# Mutating a minibinder against an archaeal archease domain

The target was an archease domain-containing protein from a Euryarchaeota archaeon, and the sequence used may be just one domain of it. The binding site lay mostly on its β-strands, with an exposed strand edge beside a surface of mixed charged and hydrophobic side chains.

Target sequence: MSWWIMPTTADIGFRAFSDSPMGILRESALALQGIQLSDTGKEFLDGHIRHVAEWSIPFGRLDIERTLVRWLEEVLYNSYVEDKWLVESEIFLDQEYLRAQVLWVDSRDVELEIEVKAVTLHDLVVREISPGEVVSGVEGVPAFEGPGWMAQVVLDI

Starting minibinder, 65 residues: EPTIELVFDPGNGVFEFRPKNGRPSREQRERVQELVREMREEAEGGVITDRLLLRYARRIAAALR

Co-folded model of the target and the binder:
Amino acid sequence: MSWWIMPTTADIGFRAFSDSPMGILRESALALQGIQLSDTGKEFLDGHIRHVAEWSIPFGRLDIERTLVRWLEEVLYNSYVEDKWLVESEIFLDQEYLRAQVLWVDSRDVELEIEVKAVTLHDLVVREISPGEVVSGVEGVPAFEGPGWMAQVVLDI
Amino acid sequence: EPTIELVFDPGNGVFEFRPKNGRPSREQRERVQELVREMREEAEGGVITDRLLLRYARRIAAALR
Repeated sequence: MSWWIMPTTADIGFRAFSDSPMGILRESALALQGIQLSDTGKEFLDGHIRHVAEWSIPFGRLDIERTLVRWLEEVLYNSYVEDKWLVESEIFLDQEYLRAQVLWVDSRDVELEIEVKAVTLHDLVVREISPGEVVSGVEGVPAFEGPGWMAQVVLDI
Repeated sequence: EPTIELVFDPGNGVFEFRPKNGRPSREQRERVQELVREMREEAEGGVITDRLLLRYARRIAAALR
């Protein structure tokens, strides 16, 4: 599926679409990472060695919106604290954990266009779109007709 | 902490996968080479995307267990 930047007045956001709840977690991480990179940063990552890892976070009984926020916070933590820039993932959910198999690239010296301070709860949406249901577009984001999933996230920059 | 390290250099298309402790057996190396060949055949236009790579990385890790 894919994601689009959603311009805002003081912050930045995105909408992501997928055919599954695990796919929306994956696509949202790609959106988070993609928003931050300059064109030079994107070219930098293309030429670098990929590392395979498994990341996990306690999932518990969180709803899908809280799960997305927690996942994106883990991605940010790895990007800024561990110098591990996620470039792809596959998500597995069970009763106790979100487990992600990831590809990451060493991101020391990666050029960023935008630095993200936090994932916010402002206008946060994660929901299933029914077959035949149309979610209207916003500036820069096309309309989407289900079936599928959508995530809308506003980031603090 | 992962026990297996996968290294892929997209510049030359070299793919290396090794256990943290010890060296893979000849049988394990042969299975990995077969999986890498399959991955390259699946690659459209000879491009190994991150999604394709991650899918095969799981199978390669299993072959090295």

Nothing was tested at the bench, so all the structures and binding effects described here are model predictions.

The starting binder met the target in two places. Its first strand ran along target residues Ile49 to Val52, with a backbone hydrogen bond from binder Phe8 to target Arg50. Its second helix lay across the target's Glu88 to Glu90 and Gln101 to Leu103, with salt bridges from binder Asp50 to target Arg50 and from binder Arg58 to target Glu90. A script chose the mutations, and each mutant was compared with the incumbent, meaning the best design up to that point.

## The second helix

Changing binder Asp50 to Tyr was predicted to be severely damaging. The aspartate had formed the salt bridge with target Arg50 while resting against Glu88 and Leu103, and the mutant could not be placed on the target with any confidence. Tyrosine removes the negative charge and adds a large ring, and either change could have been responsible.

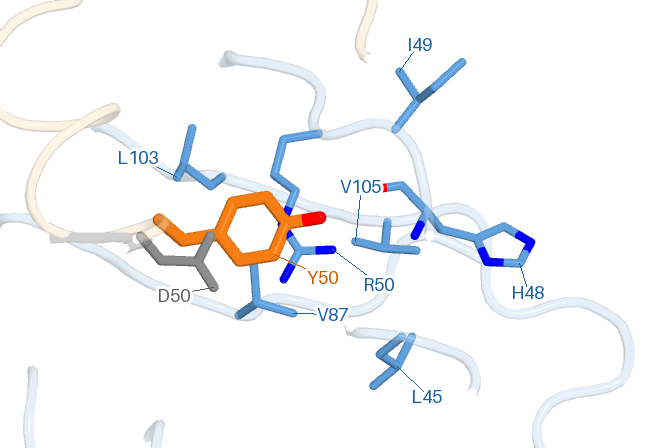
Binder Asp50 to Tyr, overlaid on the earlier pose near target Arg50, Val87 and Leu103, with the old side chain gray, the new one orange and target residues blue. Here and below, any dashes link polar atoms that lie close in one sampled model; some don't hold up in repeat predictions, and the text doesn't count them.

Binder Ala61 to Lys, near the far end of the helix, was expected to help. The alanine had made no consistent contact, whereas the lysine just grazed target Val52 and Gln101. A long side chain with a polar tip may suit a position where alanine fell short of the target, although such light contact is only a partial explanation. This mutant became the incumbent.

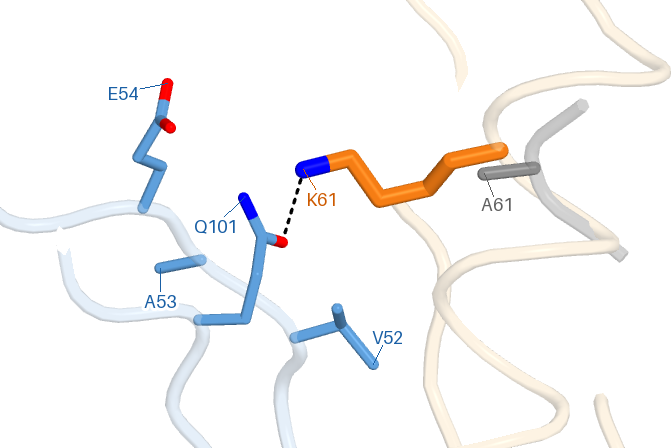
Binder Ala61 to Lys, with target Val52, Ala53, Glu54 and Gln101.

Binder Asp50 to Tyr came up again, now alongside Lys61, and was again predicted to be very harmful. In place of the salt bridge to target Arg50 and the packing against Glu88 and Leu103, there was no reliable binding arrangement. The lysine farther along the helix evidently could not compensate.

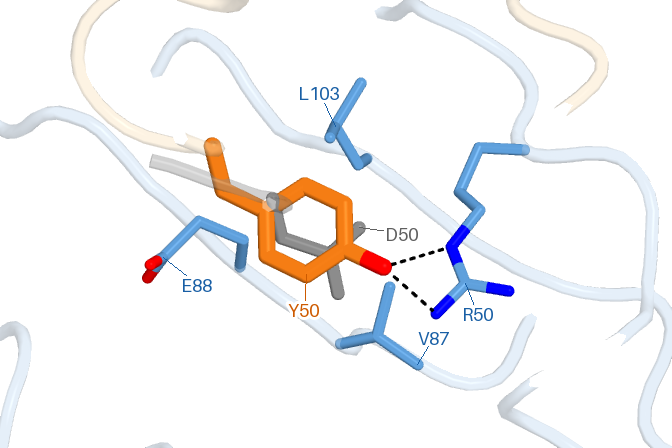
Binder Asp50 to Tyr, with target Arg50, Val87, Glu88 and Leu103.

The next mutant took binder Leu54 to Tyr, which was expected to hurt badly. Leucine had sat in the middle of the helix's footprint, against target Glu88, Ser89, Glu90, Gln101, Val102 and Leu103. Tyrosine gained a hydrogen bond to Glu90 but no longer touched Ser89 or Val102. Its neighbours suffered too, as binder Asp50 lost its packing on target Leu103, binder Arg51 on target Glu88, and binder Arg58 on target Phe92. The ring was probably too large to let the helix settle, and the new hydrogen bond did not make up for that.

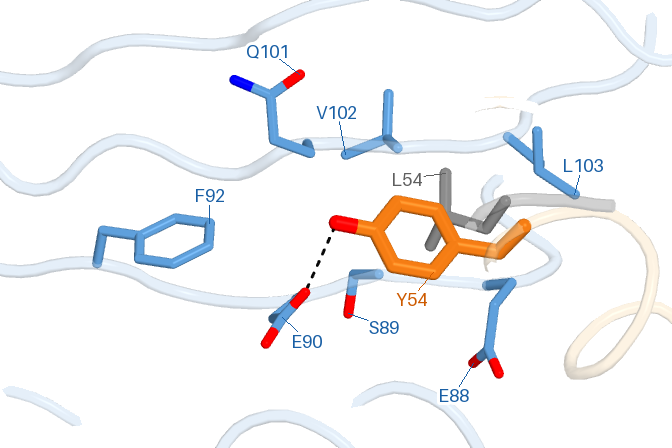
Binder Leu54 to Tyr, with target Glu88 to Glu90, Phe92 and Gln101 to Leu103.

With binder Leu54 to Ser, the predicted effect was strongly damaging. The leucine's broad contact across the two target strands gave way to a complex too uncertain to interpret. Serine is small and polar, and would presumably leave that surface uncovered. Together with the tyrosine mutant, this suggested a need for a medium-sized hydrophobic side chain.

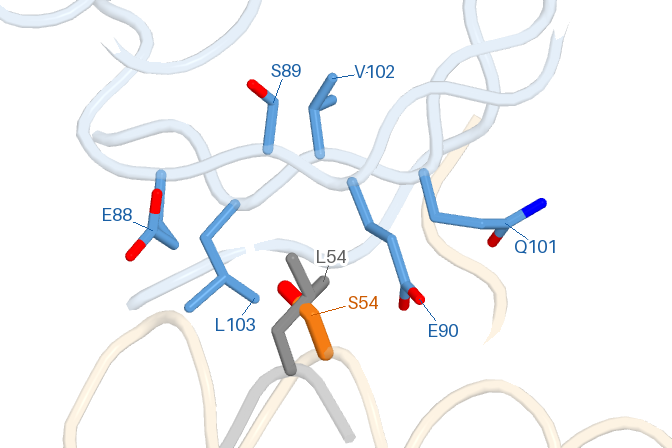
Binder Leu54 to Ser, overlaid on the earlier pose beside target Glu88 to Glu90 and Gln101 to Leu103.

## The first strand and its turn

Mutating binder Pro10 to Trp was predicted to be harmful. Proline, in the loop after the first strand, had rested on target Gly47 and His48, while tryptophan touched only Gly47. Farther back along the strand, binder Leu6 lost a backbone hydrogen bond to target Val52 and binder Val7 lost contact with target His51, both of which the incumbent had by then. Replacing a compact, rigid residue with a bulky one may have disturbed the turn and loosened the strand pairing.

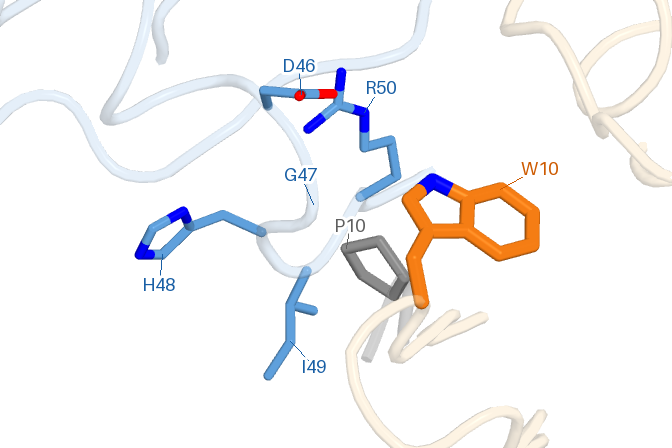
Binder Pro10 to Trp, with target Asp46, Gly47, His48, Ile49 and Arg50.

Binder Phe8 to Tyr was predicted to be tolerated, with no real gain or loss. Both residues made the same backbone hydrogen bond to target Arg50. Since that bond involves only main-chain atoms, an extra hydroxyl on the ring plausibly mattered little. The incumbent kept Phe8.

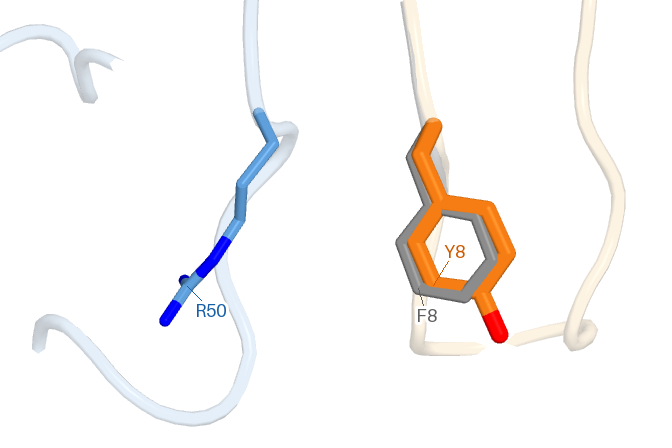
Binder Phe8 to Tyr, with target Arg50.

## The helix beside target Leu103

For binder Leu53 to Val, the prediction was highly advantageous. Leucine had touched both target Arg50 and Leu103, and the shorter valine touched Leu103 alone. One possible reading is that leucine had crowded the arginine, which also served as the salt bridge partner of binder Asp50, and that valine made room while keeping a hydrophobic contact. The contacts alone did not establish this. Val53 joined Lys61 in the new incumbent.

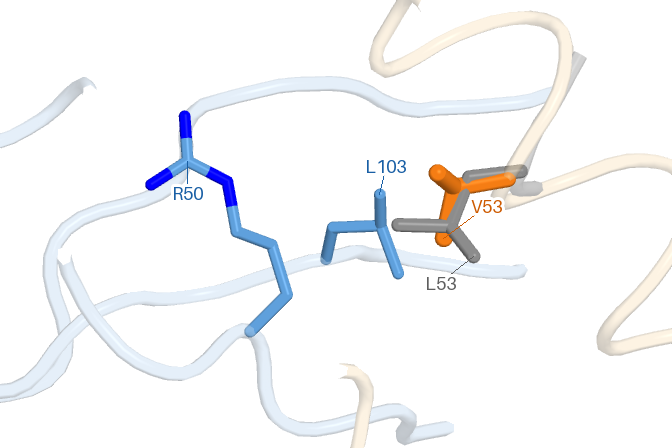
Binder Leu53 to Val, with target Arg50 and Leu103.

## Positions away from the contact surface

Binder Gly13 to Gln, in the second strand, was expected to hurt. Neither residue held a contact with the target, and the only interface change was that binder Pro10 began to pack on target Arg50. That did not explain the outcome. Glycine can adopt backbone angles that are awkward for other residues, so the cost may have arisen within the binder's own fold.

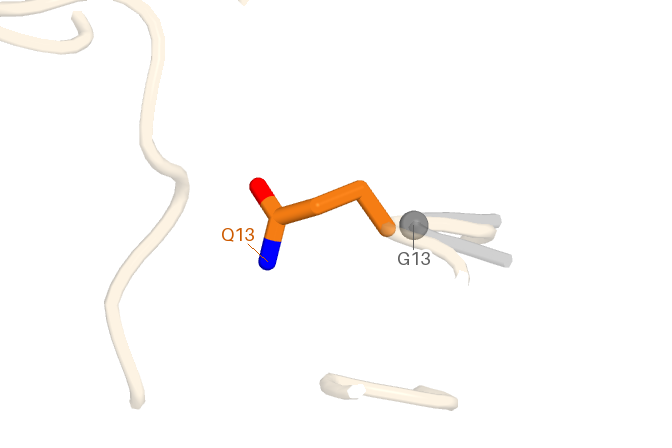
Binder Gly13 to Gln, with no target residue near enough to be drawn.

Near the N-terminus, binder Thr3 to Ile was predicted to be helpful. This loop position had no lasting contact with the target before or after, so the interface offered no explanation. Isoleucine might have packed better within the binder, but that is a guess. The mutation was carried forward with Val53 and Lys61.

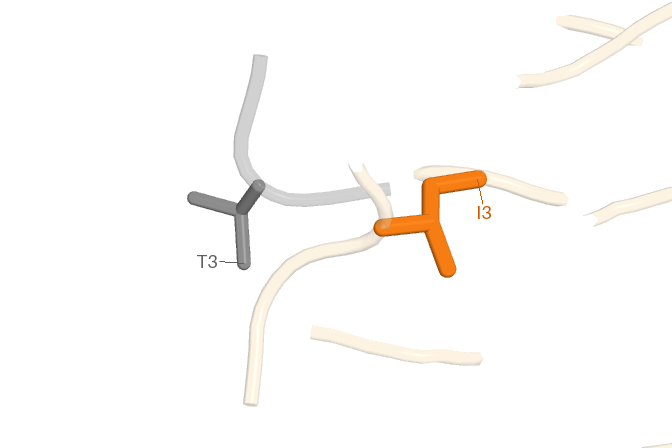
Binder Thr3 to Ile, with the old binder overlaid on the new pose and no target residue close enough to show.

## Along the paired strands

Swapping binder Val7 to Thr was predicted to be harmless, leaving the design about level with the incumbent. Threonine packed on target Ile49 and His51 just as valine had. The two have similar β-branched shapes that suit a strand, and shape seemed to count for more than polarity here. Val7 was retained.

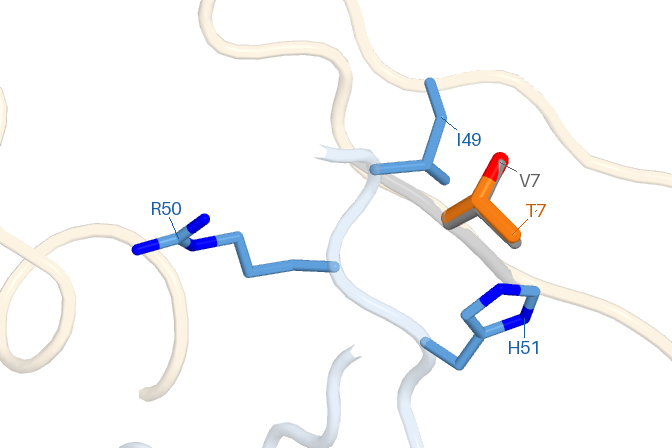
Binder Val7 to Thr, with target Ile49, Arg50 and His51.

One position earlier, binder Leu6 to Ile was predicted to be damaging. Isoleucine kept both the backbone hydrogen bond to target Val52 and the packing against it, so the contacts did not account for the difference. Moving the branch closer to the backbone may have worsened the fit, either against the valine or inside the binder.

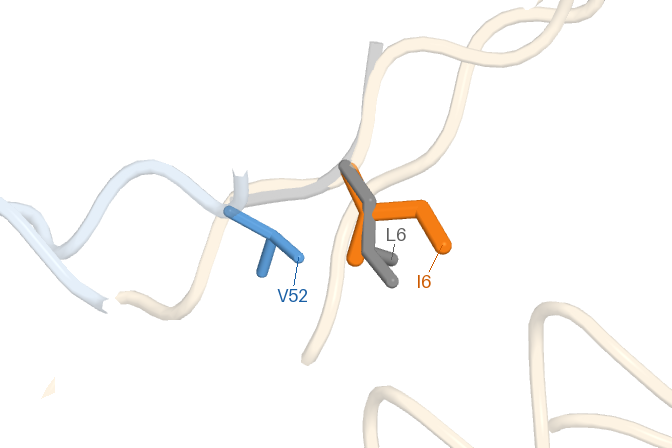
Binder Leu6 to Ile, with target Val52.

## The helix at target Arg50

Binder Asp50 to Tyr was tried on the incumbent carrying Ile3, Val53 and Lys61, and was expected to hurt severely. The aspartate had still been paired with target Arg50 and packed against Glu88 and Leu103, and the mutant once more had no dependable position on the target. Seeing this in different backgrounds suggested that the problem was local, although it still did not separate lost charge from added bulk.

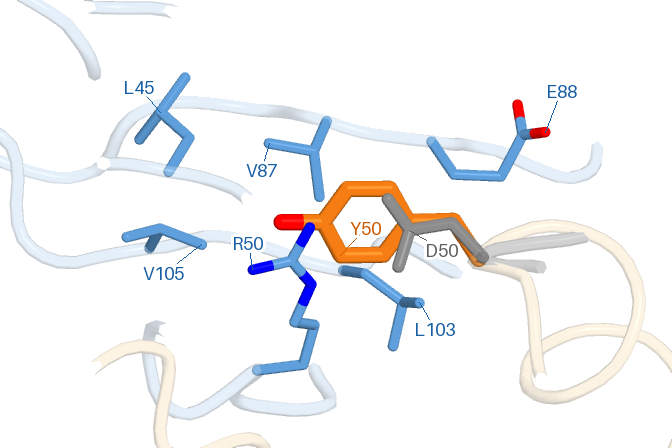
Binder Asp50 to Tyr, overlaid on the earlier pose among target Leu45, Arg50, Val87, Glu88, Leu103 and Val105.

## The loops and the strand edge

Binder Gly11 to Asn was predicted to be tolerated, making no appreciable difference. Glycine had made no regular contact, while asparagine formed a hydrogen bond to the backbone of target Gly47. At the rim of an interface, such a bond may do little more than replace one with water. The mutation was not kept.

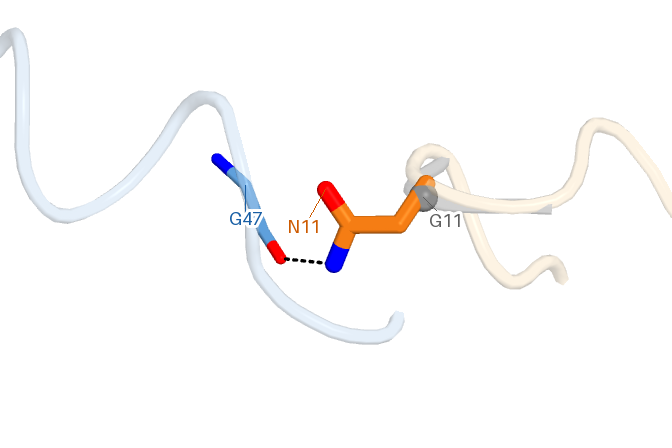
Binder Gly11 to Asn, with target Gly47.

In another loop, binder Asn21 to Glu was predicted to be harmful. Neither side chain engaged the target consistently, although binder Glu5 gained a hydrogen bond and packing with target His51. Those gains did not explain a poorer outcome. The added charge or the loss of asparagine may have unsettled the loop, and Asn21 stayed.

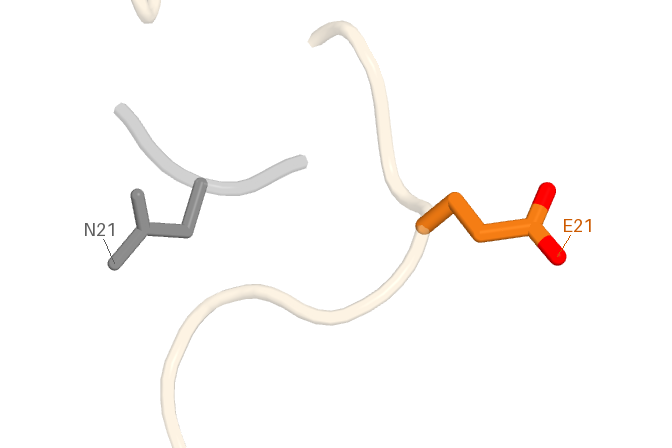
Binder Asn21 to Glu, with the old binder overlaid on the new pose and no target residue within drawing range.

Taking binder Leu6 to Tyr was expected to hurt a great deal. Leucine had packed on target Val52 and hydrogen-bonded to its backbone, whereas tyrosine bonded to the backbone of target Arg50 and packed on Arg50 and Leu103. Binder Glu5 picked up contact with target His51, but binder Val7 lost it, and binder Pro10 came away from target Gly47 and His48. The strand appeared to have slipped out of register, perhaps because the ring did not fit beside Val52. As with isoleucine, the position seemed sensitive to side-chain shape.

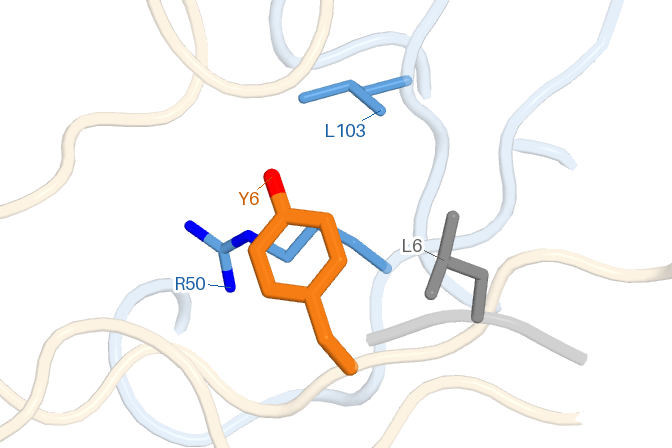
Binder Leu6 to Tyr, with the old binder overlaid on the new pose beside target Arg50 and Leu103.

## The whole interface

The best design combined Thr3 to Ile, Leu53 to Val and Ala61 to Lys. It was predicted to be strongly advantageous relative to the start, and its interface was modelled with confidence. In that model, binder Lys61 hydrogen-bonded to target Gln101 and binder Asp9 packed on target Ile49.

Final sequence: EPIIELVFDPGNGVFEFRPKNGRPSREQRERVQELVREMREEAEGGVITDRLVLRYARRIKAALR

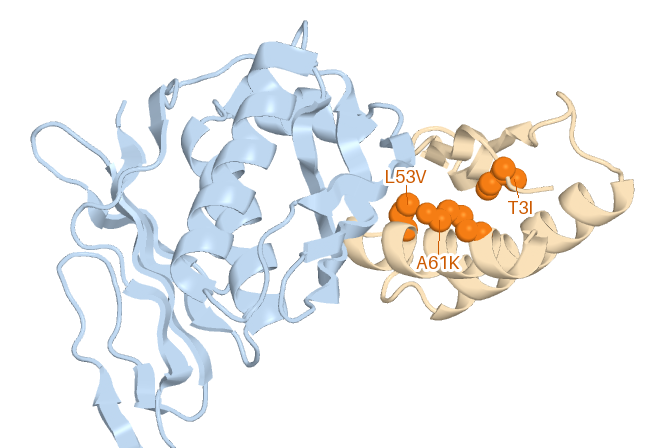
The final complex, with the target pale blue, the binder pale orange and the side chains that differ from the start as orange spheres.

For this target, the predictions favored a binder strand paired in register with the target's edge, through backbone bonds from binder Leu6 to target Val52 and from binder Phe8 to target Arg50. Leucine was preferred at position 6 and proline at 10. Position 7 accepted either valine or threonine, and position 8 either phenylalanine or tyrosine.

On the binder's helix, they favored a small acidic residue at 50 facing target Arg50, a compact hydrophobic valine at 53 against target Leu103, leucine at 54 spanning the target's strands, and a long polar lysine at 61 reaching target Gln101. Binder Arg58 kept its salt bridge to target Glu90 but was never varied. Away from the interface, the binder fared better with Ile3, Gly13 and Asn21 than with the alternatives tried.

The predictions argued against large aromatic residues at binder positions 6, 10, 50 and 54, a small polar residue at 54, and even isoleucine at 6. They also gave little reason to pursue an extra hydrogen bond for its own sake, especially at the cost of close packing.